Client: The target is a bacterial PD(D/E)XK endonuclease domain-containing protein: MAKQKTQKQNIGNAGEYYIASRLSALNFVATITLGRAEKYDILTLSPKGKLSKISIKTKEVENTNGFILSIKDETGQSDDFYYIFVKLNEFEREPDFWVIPSNIVCPLLREGHDKWRNTLGKNNKKHGVSNVRYLPIRLKGSDKLYYPQNWETKMEKYYKNLEQLL

My starting design is an 88-residue minibinder: MNAEEAREMLEDVLPPTLLPAMADLKMHLLEVRYDFEDSPRVQRRAGRLWRYIDDHPEMTEAQIEELEAKIREVIEVAEEDEEAAAAQ

Folding the sequences together gives this model.
């Protein structure tokens, strides 16, 4: 089972279903948009009445020390919009996830990419714009050039922190 | 991007003998993974090299040469998978 590669769509679905089940167990109303909403995958109503939009980003295996995102994730931040990043661990142990406000995610990606663009590359050549963005779980190697020094501590704050959605 | 664009992008930073070239290579491998998500061989190879760079912040000259050779293999596999997909 674990060696057969799960299709990308099914990996994404698994992350959405897992988060929706966790929210339901905490008495949230959690509705999966089934791709009908452009920017979010789950609409949720907390038991305290808070309505939140959630974008789920899921990875299956440990290929990098973070999550791959796109230029689209630099914009659209709002107080009621959150990202949940899910690392499935092949369900051989409980998935890891982080609940991060879009007001944190969007500037992180933009500023990290801006630092990349403002750093000279090989032969003093300036970098162009990439469509790829990256959100690290841990800061390794060159990540320290592009992300805040306290980012790992902030990731610890976001770990499994569904309280933000109440 | 297509395989030819990936070749140009990756070859532009080879050999990755300085920290800026390694940072560029790491970003470019991420871009390759993003654009070749339907190519499992490319995905695995690019991901492995990405992680290798993170785990070995200082490489010997021989390790750099081996890394360069493996980058060229990623390019070749990307070209092969792209051609195979076009034949379908």
């Amino acid at each position: 089972m674990a060696k057969q590669k799960t299709q990308k769509q099914n990996i994404g679905n698994a992350g959405e279903y897992y988060i929706a089940s966790r929210l339901s167990a905490l008495n949230f109303v959690a509705t999966i948009t089934l791709g009908r909403a452009e920017k979010y995958d789950i609409l949720t109503l907390s038991p305290k009445g808070k309505l939140s939009k959630i974008s789920i980003k899921t990875k299956e295996v440990e290929n990098t020390n973070g999550f791959i995102l796109s230029i689209k994730d630099e914009t659209g931040q709002s107080d009621d919009f959150y990202y949940i990043f899910v690392k499935l661990n092949e369900f051989e142990r409980e998935p890891d996830f982080w609940v991060i406000p879009s007001n944190i995610v969007c500037p992180l990606l933009r500023e990290g990419h801006d630092k990349w663009r403002n750093t000279l590359g090989k032969n003093n050549k300036k970098h162009g714009v990439s469509n790829v963005r990256y959100l690290p779980i841990r800061l390794k190697g060159s990540d320290k050039l592009y992300y805040p020094q306290n980012w790992e501590t902030k990731m610890e704050k976001y770990y499994k922190n569904l309280e933000q959605l109440l | 991007m297509n395989a030819e664009e990936a070749r140009e992008m990756l070859e532009d930073v080879l050999p990755p003998t300085l920290l800026p070239a390694m940072a560029d290579l790491k970003m470019h491998l991420l871009e390759v993974r993003y654009d070749f998500e339907d190519s499992p061989r490319v995905q695995r190879r690019a991901g492995r090299l990405w992680r290798y760079i993170d785990d070995h912040p200082e490489m010997t000259e021989a390790q750099i040469e081996e890394l360069e050779a493996k980058i060229r293999e990623v390019i070749e596999v990307a070209e092969e998978d792209e051609e195979a997909a076009a034949a379908q």

How does it sit?

Consultant: Every structure and outcome here is computed, with no binding measurements behind it. The binder's second helix lies across the target, with M27 against target W116, L30 against target I68, V132 and Y134, and K26 paired with target D143. Its third helix sets W50 on target T64 and Y134, while its first helix and the following loop reach target K125 and K122.

Client: What does P20D do?

Consultant: The modelled interaction gets weaker. Binder P20, in the second helix, only grazes target L120, and with aspartate there the variant has no reliable pose. So slight a contact does not explain the loss.

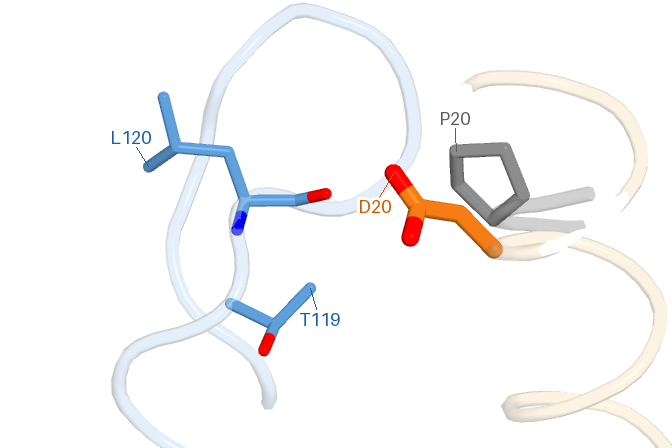
P20D near target T119 and L120, with the old side chain gray, the new one orange and target residues blue. Dashes in these pictures mark polar contacts in a single prediction; the text goes by what most predictions agree on, which may be fewer bonds.

Client: And P20A+K26H?

Consultant: Computed binding goes down sharply, and no dependable pose emerges. Binder K26 normally hydrogen-bonds to the backbone of target K140 and forms a salt bridge with target D143. Histidine is shorter and mostly neutral, so it probably cannot do both, though P20A may contribute.

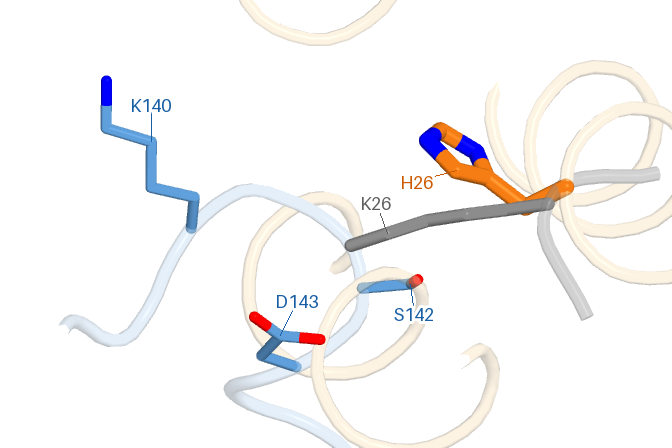
K26H, overlaid on the parent's pose, with target K140, S142 and D143.

Client: What about R33K?

Consultant: It is predicted to be very damaging. Binder R33, in the second helix, rests against target N63 and I68, whereas the lysine variant cannot be placed with confidence. The charge is unchanged, so arginine's reach or broad, flat tip may be what matters.

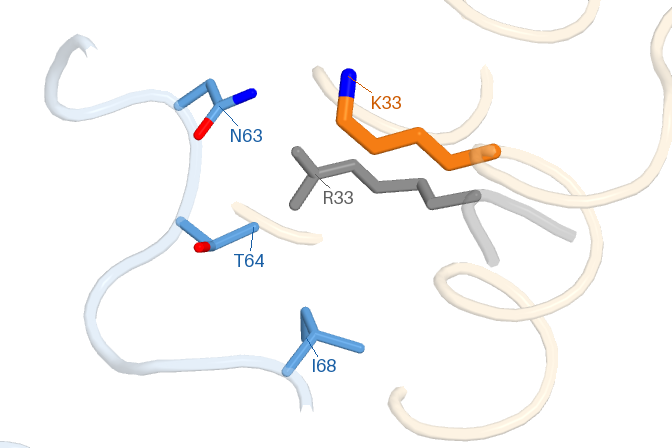
R33K beside target N63, T64 and I68.

Client: How does P20D+M22Q fare?

Consultant: The modelled interaction gets much stronger, making this the parent sequence. Binder D20 trades the proline's brush with target L120 for faint contact with target T119 and L145. Binder Q22 just reaches target S142, where methionine has no steady partner, and binder P40 now meets target Q4. Since P20D alone scores as a loss, the gain seems to need the polar glutamine, by itself or with the aspartate.

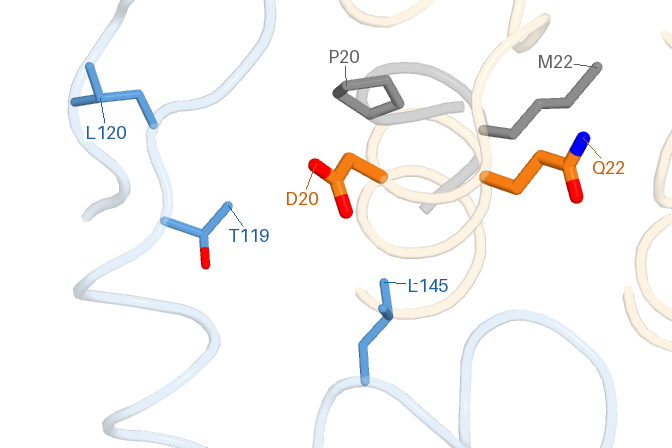
P20D+M22Q with target T119, L120 and L145.

Client: What happens with W50H, in the third helix?

Consultant: Computed binding goes up, and the change joins the parent sequence. Tryptophan lies against target T64 and Y134, while histidine keeps only Y134, and binder L30 loses target V132. A smaller, more polar ring may suit this partly polar patch, but the contacts alone do not account for the gain.

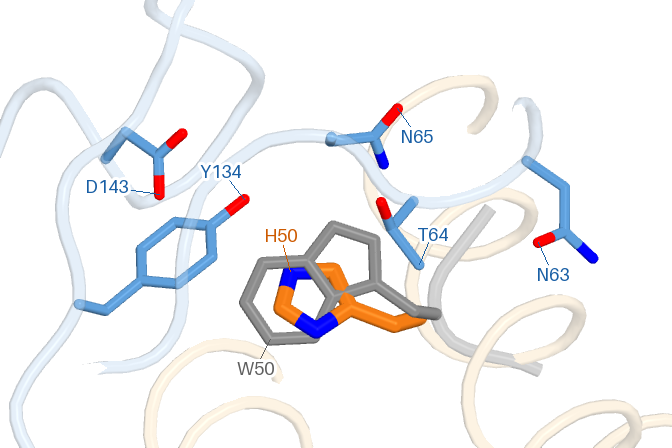
W50H among target N63, T64, N65, Y134 and D143.

Client: And D54W+P57Q?

Consultant: The pair is predicted to be severely damaging, leaving no trustworthy pose. Binder D54 lies against target K140, close to the like charge of target D143, and binder P57, in a loop, skims target G141. Tryptophan removes that repulsion but may be too bulky, and replacing proline could loosen the loop. Either could be responsible.

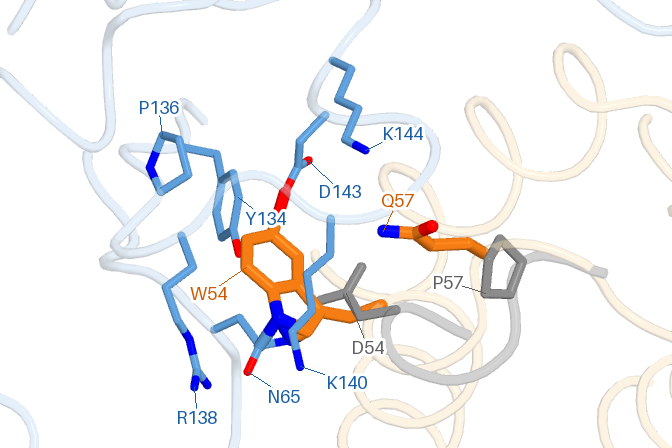
D54W+P57Q with target N65, Y134, K140 and D143.

Client: What does A23I do?

Consultant: Computed binding goes down. Binder A23, in the second helix, touches target Y146, and isoleucine adds target S142, while binder Y34 gains target I68. However, binder L14 loses its backbone hydrogen bond to target K122, and binder L19 leaves target S142 and L145. The branched side chain seems to shift its neighbours.

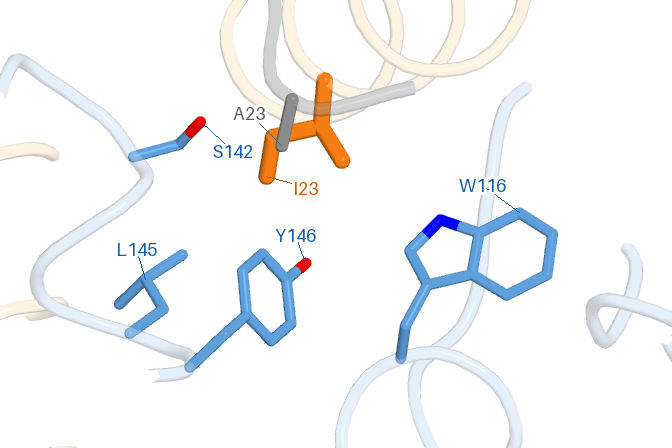
A23I with target W116, S142, L145 and Y146.

Client: How does R33K behave in the current parent sequence?

Consultant: The modelled interaction gets far weaker. Binder R33 now leans only on target I68, yet lysine again leaves the pose uncertain. That suggests a need for arginine itself in both backgrounds.

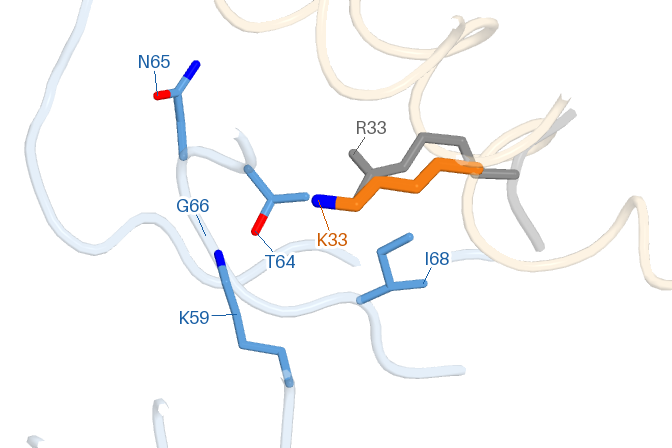
R33K, overlaid on the parent's pose, near target T64, N65 and I68.

Client: What about K26R+L30F?

Consultant: Computed binding falls steeply, with no convincing pose. Binder K26 now hydrogen-bonds to target S142 as well as engaging K140 and D143, and binder L30 fits against target I68 and Y134. Both replacements keep the general chemistry but add bulk, so crowding at either site is plausible.

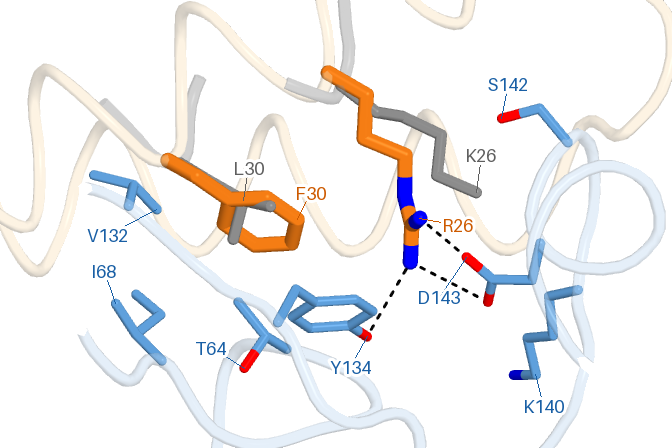
K26R+L30F with target I68, Y134, K140, S142 and D143.

Client: And L30I+D54N?

Consultant: That is predicted to be highly damaging. Binder I30 retains target I68 and Y134 and adds V132. Binder N54 stays against target K140, hydrogen-bonds to target N65 and removes the charge repulsion. Elsewhere, though, hydrogen bonds vanish between binder L14 and target K122, and between binder K26 and target S142. Those losses may outweigh the local gains, but neither change can be singled out.

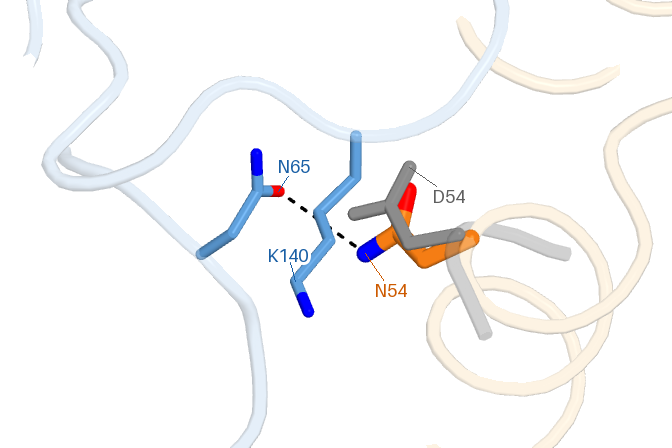
D54N beside target N65 and K140.

Client: What does K26V do?

Consultant: The modelled interaction gets much weaker, and the binder has no secure placement. Valine is short and uncharged, so it cannot replace lysine's bonds to target K140, S142 and D143. This lone change points to the importance of binder K26.

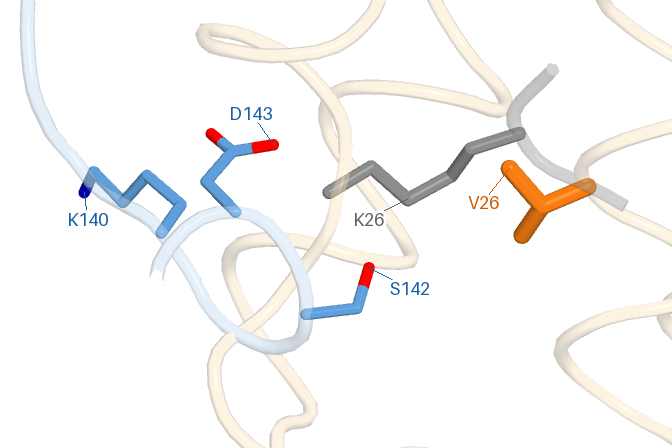
K26V, overlaid on the parent's pose, with target K140, S142 and D143.

Client: How about M27Q+R33K?

Consultant: Computed binding drops heavily, without a reliable pose. In the parent sequence, binder M27 covers target W116 and binder R33 meets target I68. Polar glutamine may suit the tryptophan ring less well, but R33K is harmful enough alone that M27Q cannot be judged.

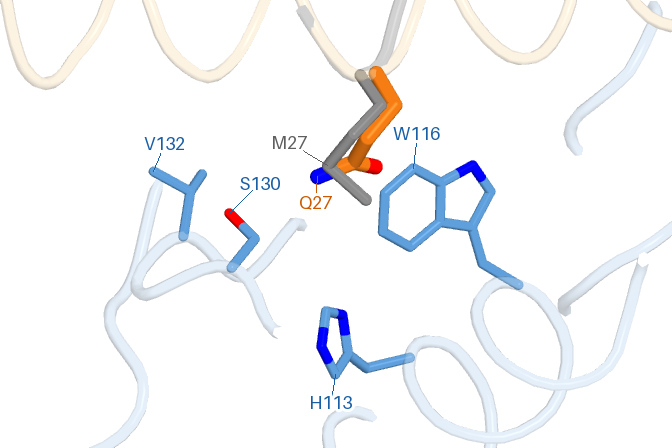
M27Q, overlaid on the parent's pose, with target H113, W116, S130 and V132.

Client: And A23I+E68Q?

Consultant: Together they are predicted to be strongly advantageous, and both enter the parent sequence. Binder position 23 leaves target Y146, with isoleucine resting on target T119 and making a backbone hydrogen bond with target W116. Binder V13 and D20 gain contact with target K122, D20 through a salt bridge, although binder L14 and L19 lose the same contacts as with A23I alone.

Because A23I alone weakens predicted binding, the gain depends on E68Q. Yet that position, in the binder's fourth helix, has no steady target contact before or after. Removing its charge may act indirectly, but the contacts do not show how.

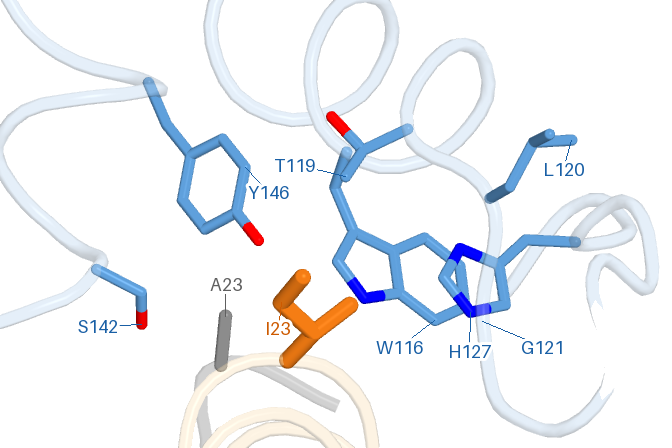
A23I with target W116, T119, H127, S142 and Y146.

Client: What happens with D24L+R44K?

Consultant: The modelled interaction gets far weaker, and the pose becomes uncertain. Binder D24 sits against target G121 and hydrogen-bonds to target H127 and the backbone of K122, which leucine's side chain cannot do. Binder R44, in the third helix, has no lasting target contact, so D24L is the likelier cause, though it is not isolated.

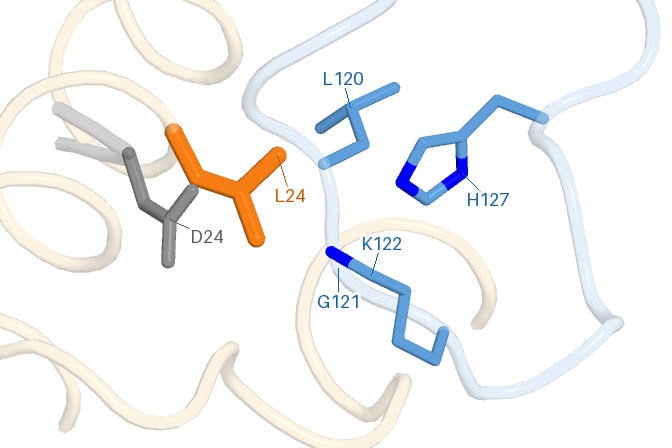
D24L with target L120, G121, K122 and H127.

Client: What about D24N+R48E?

Consultant: Computed binding goes down a long way. Binder N24 keeps the hydrogen bond to target H127 but loses G121 and K122. Binder D12 also loses its salt bridge with target K125, and binder V13 and P15 let go of target K122. Binder position 48 only brushes target N63 either way. Aspartate's charge may help hold this lysine-bearing target loop, although the charge reversal at 48 could also matter.

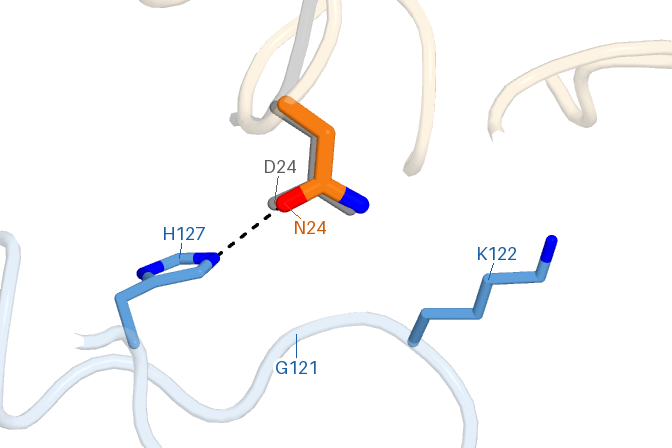
D24N beside target G121, K122 and H127.

Client: And K26M?

Consultant: It is predicted to be very damaging, with no dependable pose. Methionine approaches lysine's length but lacks the charged amino group that binds target K140, S142 and D143. Reach alone appears insufficient.

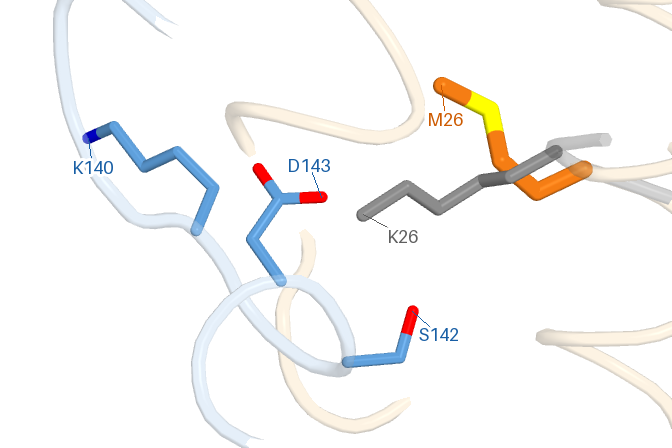
K26M, overlaid on the parent's pose, with target K140, S142 and D143.

Client: Which design comes out best overall?

Consultant: The one carrying P20D+M22Q+A23I+W50H+E68Q: MNAEEAREMLEDVLPPTLLDAQIDLKMHLLEVRYDFEDSPRVQRRAGRLHRYIDDHPEMTEAQIEELQAKIREVIEVAEEDEEAAAAQ

Its predicted binding is far stronger than the starting design's, and its interface is modelled with confidence. Here binder Q22 hydrogen-bonds with target S142, and binder H50 touches both target T64 and Y134.

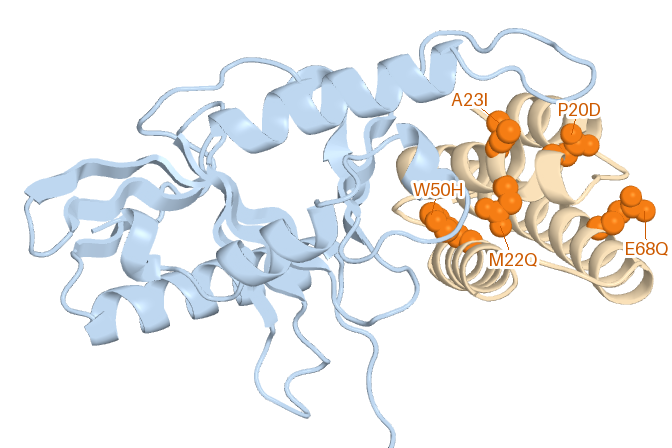
The whole final complex, with the target pale blue, the binder pale orange and side chains that differ from the start as orange spheres.

Client: So what does this target want from a binder?

Consultant: The predictions favor a second helix that combines nonpolar packing with precisely placed polar groups. The clearest preferences are lysine at binder position 26, facing target K140, S142 and D143, and arginine at 33, against target I68. Aspartate at 24 appears to secure the target loop around K122 and H127, joined by binder D12 and D20. Binder M27, L30 and Y34 cover target W116, I68, V132 and Y134, though no lone change tests them.

Histidine is favored over tryptophan at binder position 50. Aspartate at 20 is favored only alongside glutamine at 22, and isoleucine at 23 only alongside glutamine at 68. The predictions argue against uncharged residues at 26 and lysine at 33 and, less certainly, against extra bulk at 26, 30 or 54 and losing the charge at 24. They also discourage adding local contacts at the expense of the hold on the target's K122 loop.